# Editing a nanobody against a fungal Arf-GAP domain-containing protein

Target, a fungal Arf-GAP domain-containing protein: MSINKIATERNQRTLLELVAQPGNDVCADCKSRNPRWASYSLGIFICMNCASIHRKMGTHISKVKSLTMDTWSKEQVEVMKSTGNVKSNAHFNPDETKHPPPTNMIDQERDSDLEKFIRLAYTPRSQIPV

Starting nanobody, numbered sequentially along the chain: QVQLQQSGGGLVQAGGSLRLSCAASGRPLRFGYSGWFRQAPGKEREFVGGIQLVAGSTTYADSVRGRFTISRDDAKATVYLQMNSLKPEDTAVYYCATHRLAEPSRDSSGFSIWGQGTQVTVSS

Modelled complex:
């Protein structure tokens, strides 16, 4: 087994341990269980649907990878280890009672409202009208 | 609306110490990455060091490792650059900047908010 393959397997094992921890085991945005994606620029674990929304926003807002299908650097894993959903949510959406994630909607309405919710949470304030 | 106000700096003899401050107005410095850059006359701006604001982990340029220390005071929304064992080669205008993303960066292009700059002059 090559050194690159060993490092890749170690990094993936670490990410799978992190995502299983309380707080990380639901999508940071929509709260669906067992997220399999992450934004390593925001330090959050997210589901595939939210990851696709993050990808639309651009890398200046969010940089996403699959936990299992993409290669992770040691540095990117350290961001996930040091941050996580709880700390990142506390910064970007500190009062979920005022800005709750959308629920109880048909898929098409939920996806539109979810995209709006995600953009409001993570878009830099200089780009959001006051 | 968020601004970084720098303070500290000045003239110091080689071997001396200075502490630079970088205070954020309007928001706490509790997430993202904060960096220090410097620019000497006729040279390109270079990375000095940075701090990942969630974890508190720090990274330094090779030229300052062991001599400079970055710390923060969350209550004052302030990041500090402690500069010890100063050399004439450290003479520059020092800038603090923030990067909204948690990923560390040595590249100035990712930093969106910058302080006004503070002159540090180290005499021999």
């Amino acid at each position: 087994m090559s050194i690159n393959k060993i490092a890749t397997e170690r990094n993936q094992r670490t990410l799978l341990e992190l995502v299983a921890q309380p707080g990380n085991d639901v999508c940071a945005d929509c709260k669906s269980r067992n997220p399999r994606w992450a934004s390593y620029s925001l330090g959050i674990f997210i589901c595939m649907n939210c990851a696709s929304i993050h990808r639309k926003m651009g890398t200046h807002i969010s940089k996403v990878k699959s936990l299992t299908m993409d290669t992770w650097s040691k540095e990117q894993v350290e961001v996930m280890k040091s941050t996580g959903n709880v700390k990142s949510n506390a910064h970007f959406n500190p009062d979920e009672t005022k800005h709750p994630p959308p629920t109880n909607m048909i898929d098409q309405e939920r996806d539109s409202d979810l995209e709006k919710f995600i953009r409001l949470a993570y878009t830099p304030r200089s780009q959001i009208p006051v | 609306q968020v601004q970084l106000q720098q303070s500290g700096g000045g003239l110091v003899q080689a071997g001396g110490s200075l502490r630079l401050s970088c205070a954020a107005s309007g928001r706490p410095l509790r997430f993202g990455y904060s960096g220090w850059f410097r620019q000497a006359p006729g040279k390109e701006r270079e990375f000095v060091g940075g701090i990942q604001l969630v974890a508190g982990s720090t990274t330094y340029a090779d030229s300052v490792r062991g001599r400079f220390t970055i710390s923060r005071d969350d209550a004052k929304a302030t990041v500090y650059l402690q500069m010890n064992s100063l050399k004439p080669e450290d003479t520059a205008v020092y800038y603090c900047a923030t990067h909204r993303l948690a990923e560390p960066s040595r590249d100035s292009s990712g930093f969106s908010i910058w302080g006004q700059g503070t002159q540090v002059t180290v005499s021999s």

All structures and binding outcomes here are computed, with none measured in the laboratory.

## Q52D/A102I/E103Y

What happens when the nanobody takes on Q52D/A102I/E103Y? Predicted affinity is lower, so the starting design remains the template, the best design so far and the basis for the next candidate.

In the template, binder Gln52 grazes target Ser82 and Thr83, and Ala102 forms a backbone-to-backbone hydrogen bond with target Ser41. Glu103 rests against target Tyr40 and makes a salt bridge with Lys63. The candidate cannot be placed reliably on the target, and no single edit can be blamed.

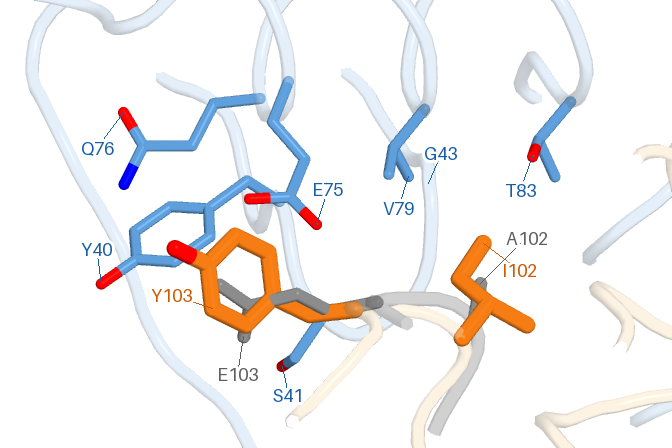
E103Y and A102I near target Tyr40, Ser41 and Val79, with old side chains gray, new ones orange and target residues blue. Only one of the repeated predictions is pictured each time, with dashes for its possible hydrogen bonds; the text goes by what most predictions agree on, which may be fewer bonds.

## R100T

How much does R100T matter? Predicted binding is about the same, and the template keeps its arginine. Binder Arg100, in the CDR3 loop, hydrogen-bonds to the backbone of target Tyr122 and lies against Pro124, whereas threonine only brushes target Phe92. Perhaps the arginine's contacts just repay the cost of immobilizing a long, charged side chain.

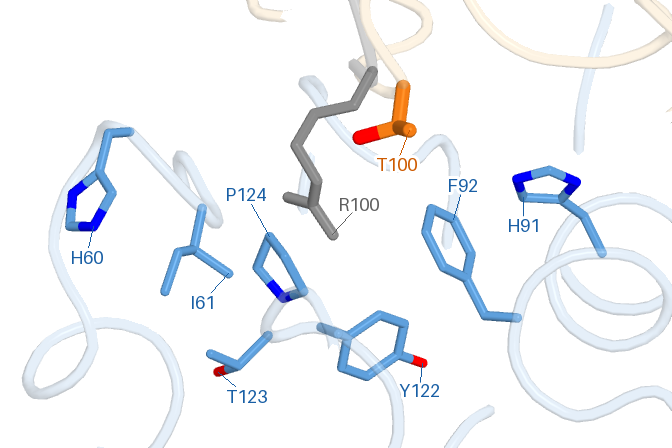
R100T beside target Phe92, Tyr122 and Pro124.

## E103N

What does E103N do further along CDR3? It brings a large predicted loss and is discarded. Asparagine is shorter than glutamate and neutral, so it cannot keep the salt bridge to target Lys63 and may cover Tyr40 less well. Either explanation is an inference, since the candidate's position on the target is uncertain.

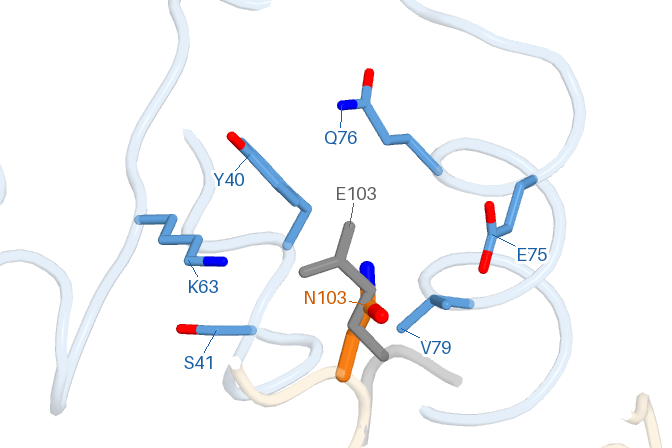
E103N near target Tyr40, Lys63 and Gln76.

## V54Y/R100F/L101N

How does V54Y/R100F/L101N fare? Predicted binding is much weaker, and the template stands. Before the edits, binder Val54 in CDR2 touches target Lys87, Arg100 engages target Tyr122 and Pro124, and Leu101 sits against target Ser41. Afterward, no dependable arrangement emerges. The new aromatic rings may be hard to accommodate, but their effects cannot be separated from the asparagine's.

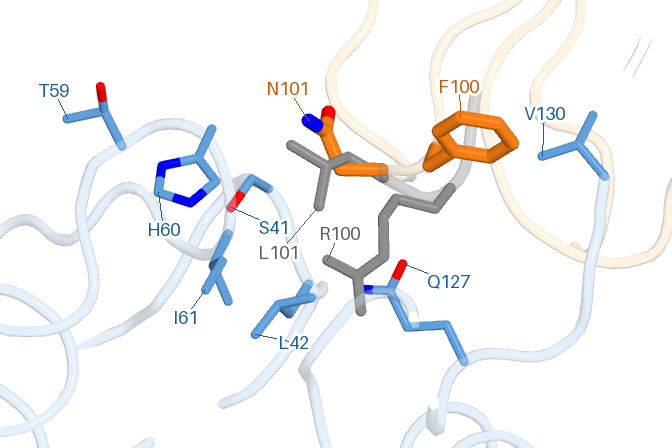
R100F and L101N near target Ser41, Leu42, His60 and Ile61.

## A102L

What should we expect from A102L? Predicted affinity is higher, and this candidate becomes the template.

Binder Leu102 keeps alanine's backbone hydrogen bond with target Ser41 and adds side-chain packing against Ser41, Leu42, Val79 and Thr83. Leucine probably fills a largely nonpolar hollow that a methyl group cannot reach, shielding it from water. The gain comes even though binder Val54 loses contact with target Lys87.

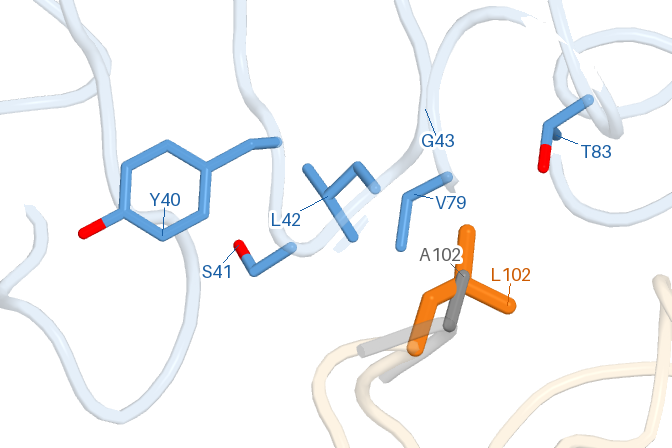
A102L among target Ser41, Leu42, Val79 and Thr83.

## R100V/L101S/L102W

What follows from rewriting consecutive CDR3 residues with R100V/L101S/L102W? The predicted loss is large, and none of the edits is kept. In the template, this stretch reaches from target Tyr122 to Ser41 and the hollow by Val79; the candidate's contacts cannot be assigned with confidence. Tryptophan may be too big for the space leucine fills, though its effect is not isolated.

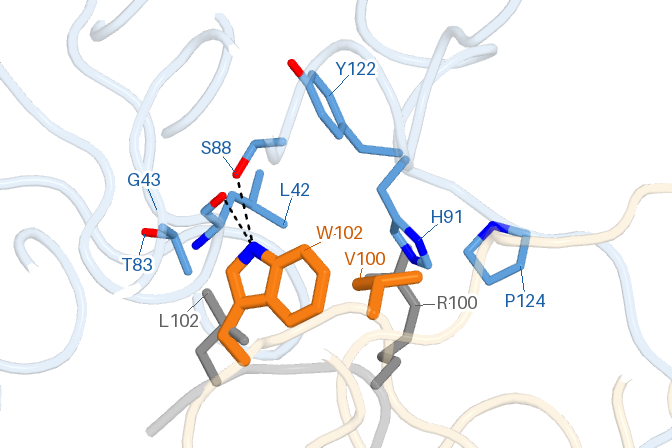
L102W and R100V near target Leu42, Thr83 and Tyr122.

## S57T

Does S57T in CDR2 alter the prediction? Predicted affinity is essentially unchanged, so the template keeps Ser57. Neither serine nor threonine makes a lasting contact with the target here, which suggests that the added methyl group has nothing to engage.

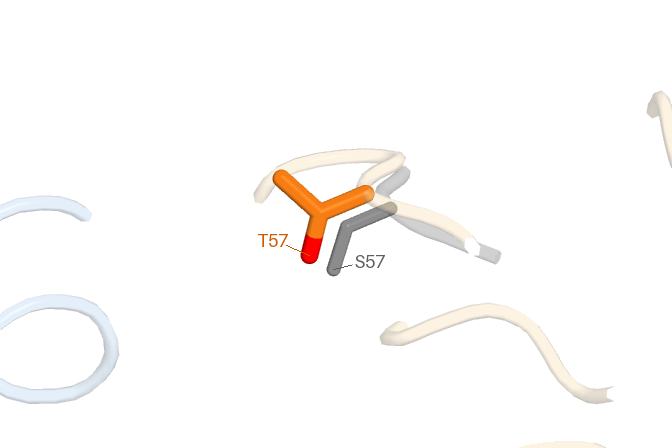
S57T, with no target residue close enough to be drawn.

## F31I/L101F/L102T

Where does F31I/L101F/L102T lead? Predicted binding is far weaker, and the candidate is dropped. The template's Phe31, in CDR1, nestles against target Thr83, Ser88, His91 and Phe92, while its Leu101 meets target Ser41 and its Leu102 fills the hollow. Shrinking both Phe31 and Leu102 plausibly sacrifices buried nonpolar surface, but there is no trustworthy model of the new complex, and L101F may also contribute.

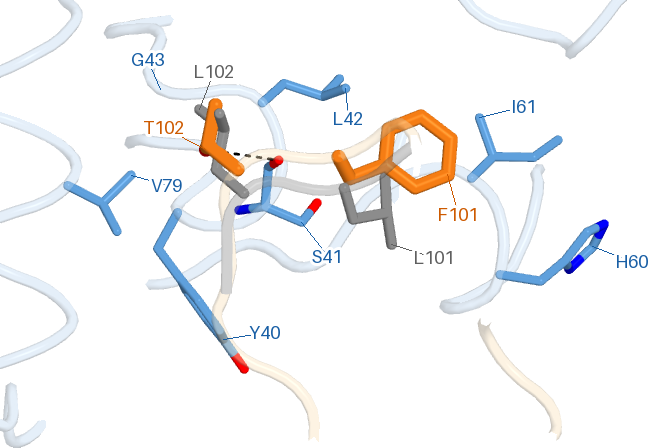
L102T and L101F near target Ser41, Leu42, Ile61 and Val79.

## L101S

What does L101S do by itself? It gives a predicted gain and joins Leu102 in the template.

Serine lies against target Ser41 just as leucine does, while binder Glu103 loses its salt bridge to target Lys63. These contacts do not explain the gain, though a small polar residue may sit more comfortably in the loop. The same edit appears in R100V/L101S/L102W, so a losing combination can conceal a useful member.

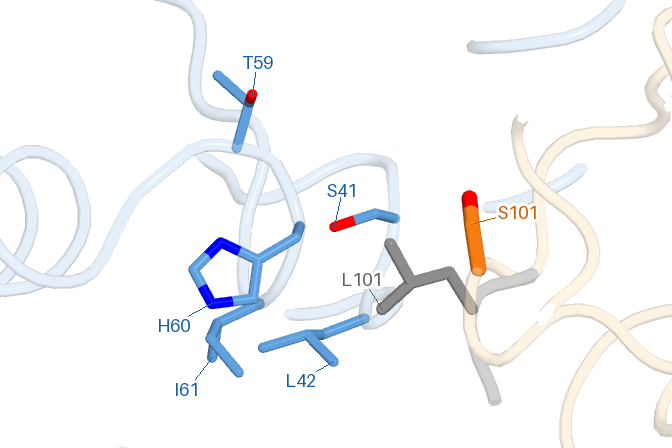
L101S beside target Ser41, Leu42, His60 and Ile61.

## R30W

How does the template respond to R30W in CDR1? Predicted affinity is lower, and Arg30 stays. The edit trades a flexible, positive side chain for a broad aromatic one, but neither holds a steady contact with the target. The contacts therefore leave this loss unexplained.

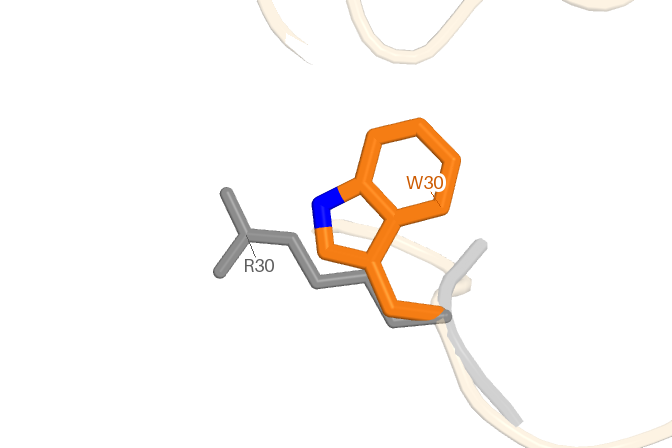
R30W, with no target residue near enough to appear.

## L53W

And what of L53W in CDR2? Predicted binding is weaker, so the template retains Leu53. The leucine has no persistent partner, whereas tryptophan reaches target His91. Meanwhile, binder Phe31 loses contact with target Thr83. The new ring may disturb Phe31, which also uses His91, so an added contact has to be weighed against what changes around it.

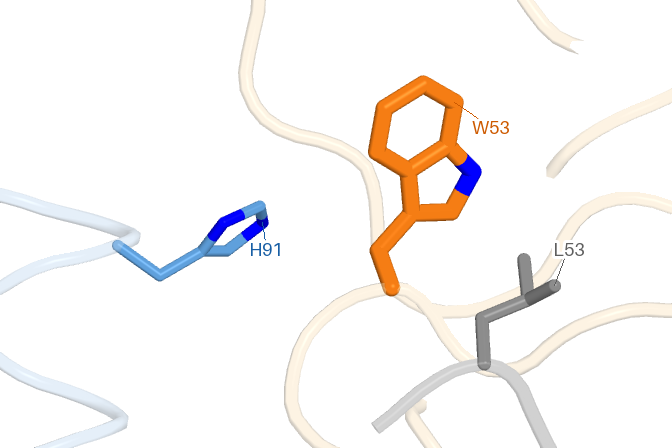
L53W beside target His91.

## R100K/L102F/P104Y

What comes of R100K/L102F/P104Y in CDR3? Predicted affinity is much lower, and the template is unchanged. The edits replace the arginine bonded to target Tyr122, the leucine in the hollow and a proline with no stable target contact. The resulting binding geometry is unresolved. Phenylalanine might crowd the hollow, or losing proline might loosen the loop, and a role for lysine cannot be excluded.

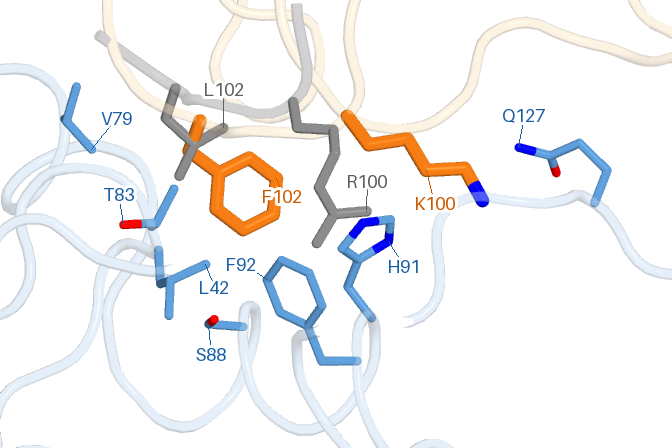
L102F and R100K near target Leu42, Val79, Thr83 and Phe92.

## S101I

Which way does S101I move the prediction? The result is a large predicted loss, and Ser101 stays.

Isoleucine still touches target Ser41. Binder Glu103 regains its salt bridge with target Lys63 but loses a hydrogen bond to target Gln76. With serine ahead of leucine and isoleucine far behind serine, bulk may be awkward here, especially when it branches next to the backbone. Restoring a salt bridge evidently does not ensure a gain.

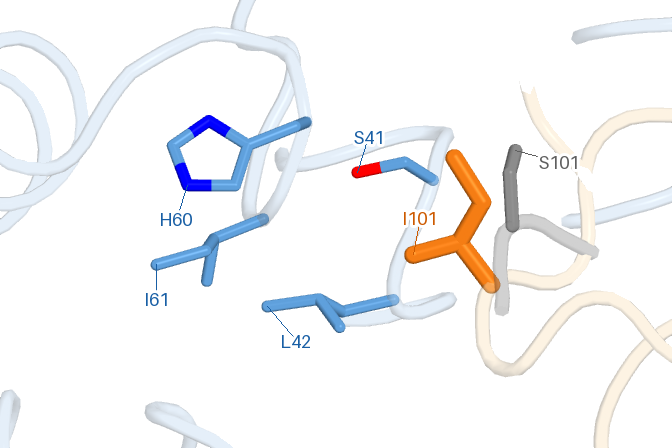
S101I near target Ser41, Leu42, His60 and Ile61.

## F111Y

What is the effect of adding a hydroxyl group with F111Y? Predicted binding holds about level, and the edit is not carried forward. Neither ring at this CDR3 position engages the target consistently, so the hydroxyl appears to have no partner across the interface.

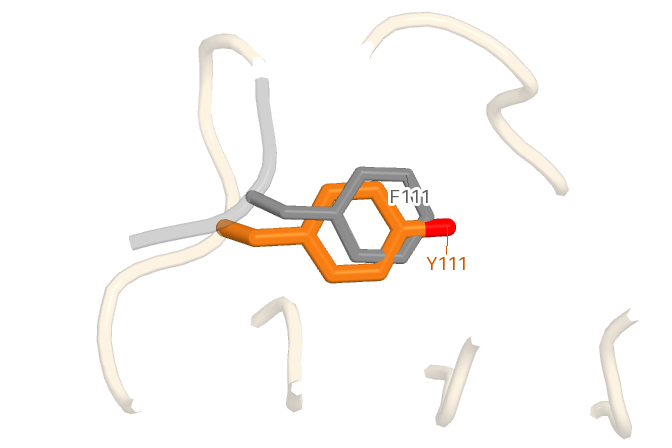
F111Y, with no target residue within drawing range.

## F31H

How does exchanging rings through F31H turn out? Predicted binding is much weaker, and the template keeps Phe31.

Histidine retains contact with target His91 and Phe92 but gives up Thr83 and Ser88. Elsewhere, binder Arg30 gains a backbone hydrogen bond to target His91, binder Gln52 bonds to target Ser82, and binder Val54 meets target His91. These additions do not compensate, which suggests that the smaller, more polar ring suits this patch less well.

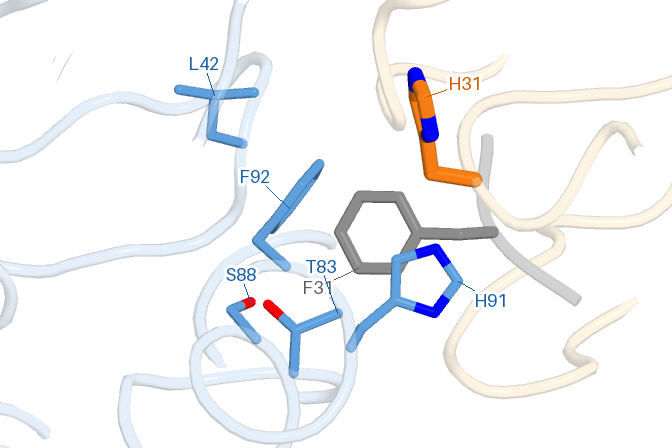
F31H among target Thr83, Ser88, His91 and Phe92.

## L29S/R30W/S57T

What happens when L29S/R30W/S57T arrive together? Predicted binding is stronger, and all three edits enter the template.

None of the replaced residues has a steady target contact, but the nanobody now shifts its position. Its Trp30 lies against target Tyr122, Thr123 and Pro124, a surface whose rings can suit a broad aromatic side chain. Ser29 lightly touches target His91, Phe92, Pro94 and Gln127, and Thr57 grazes target Ser82.

Binder Phe31 exchanges its packing on target Thr83, Ser88 and His91 for a backbone hydrogen bond to His91. Binder Gln52 gains a hydrogen bond to target Ser82, and Val54 returns to target Lys87. Since R30W alone is a predicted loss and S57T is neutral on an earlier template, Ser29 may permit the shift that gives tryptophan a partner. No candidate tests L29S alone, however, so the credit belongs to the combination.

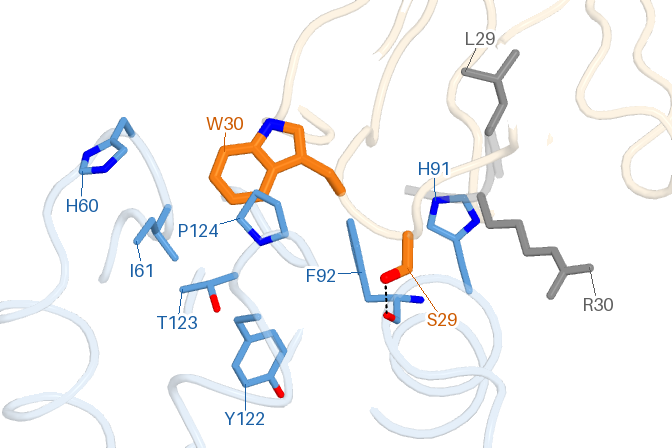
R30W and L29S near target His91, Phe92, Tyr122 and Pro124, with the old binder laid onto the new pose.

## S29F

What does S29F do to this arrangement? Predicted affinity is far lower, so Ser29 is retained. Phenylalanine finds no lasting contact in place of serine's light ones, and the nanobody shifts again. Binder Trp30 leaves target Thr123 and Pro124, while binder Phe31 loses its backbone hydrogen bond and settles against target Leu42, His91 and Phe92. A bulky residue at 29, whether leucine or phenylalanine, seems to work against seating Trp30 fully.

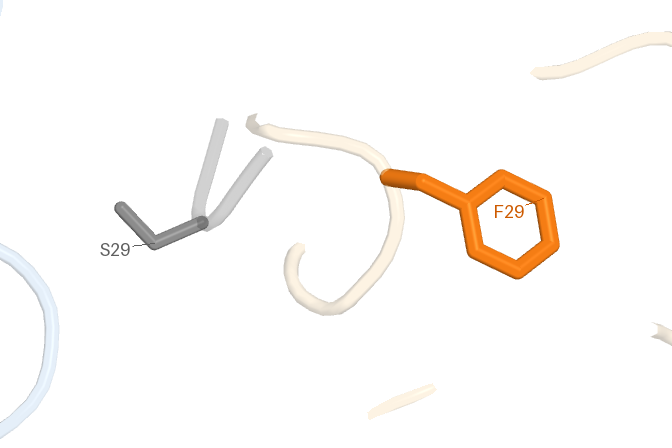
S29F, with the old binder laid onto the new pose and no target residue close enough to be drawn.

## P28T

What about the neighboring edit P28T? There is no appreciable change in predicted affinity, and the template keeps Pro28. Proline has no regular target contact, and threonine only skims target His91. Binder Arg27 also comes close to the similarly charged target Arg125. These effects may be small or may cancel.

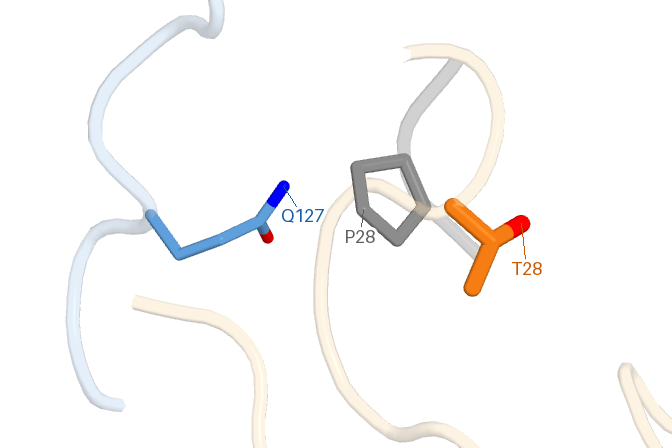
P28T near target Gln127.

## What this target wants from a binder

The best design overall carries L29S/R30W/S57T/L101S/A102L. Its predicted binding is far stronger than the starting nanobody's, and its interface is modelled with confidence.

Its sequence is: QVQLQQSGGGLVQAGGSLRLSCAASGRPSWFGYSGWFRQAPGKEREFVGGIQLVAGTTTYADSVRGRFTISRDDAKATVYLQMNSLKPEDTAVYYCATHRSLEPSRDSSGFSIWGQGTQVTVSS

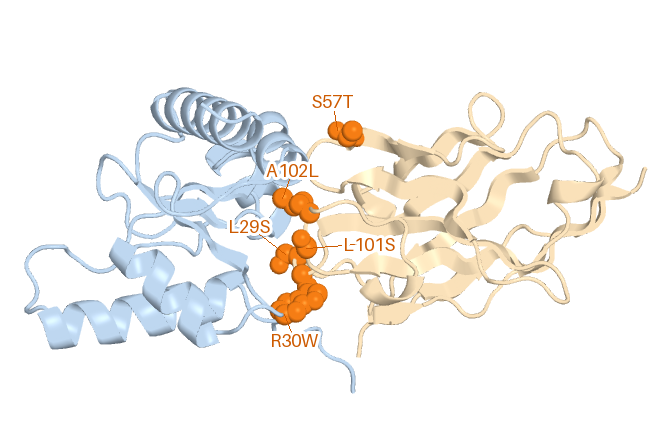
The whole final complex, with the target pale blue, the binder pale orange and side chains that differ from the start as orange spheres.

In CDR3, the predictions favor leucine at 102, bonded through its backbone to target Ser41 and packed against Leu42, Val79 and Phe92, with a small serine at 101. They favor glutamate at 103, which in the final complex meets target Tyr40 and Lys63, although that salt bridge alone does not track the outcomes. Binder Arg100 bonds to the backbones of target Ile61 and Tyr122, yet threonine does about as well in the starting design.

In CDR1, they favor a small residue at 29 together with tryptophan at 30, which covers target Tyr122 through Pro124. Phenylalanine is preferred to histidine at 31, a comparison made before the nanobody shifts. CDR2 supports the interface, with Gln52 and Ala55 at target Ser82 and the nonpolar Val54 against the target helix from Thr83 to His91.

The predictions argue against isoleucine at 101, asparagine at 103, phenylalanine at 29, tryptophan at 53, and tryptophan at 30 without its accompanying edits. Aromatic or beta-branched residues at 102 also deserve caution, though the evidence against them comes only from combined edits.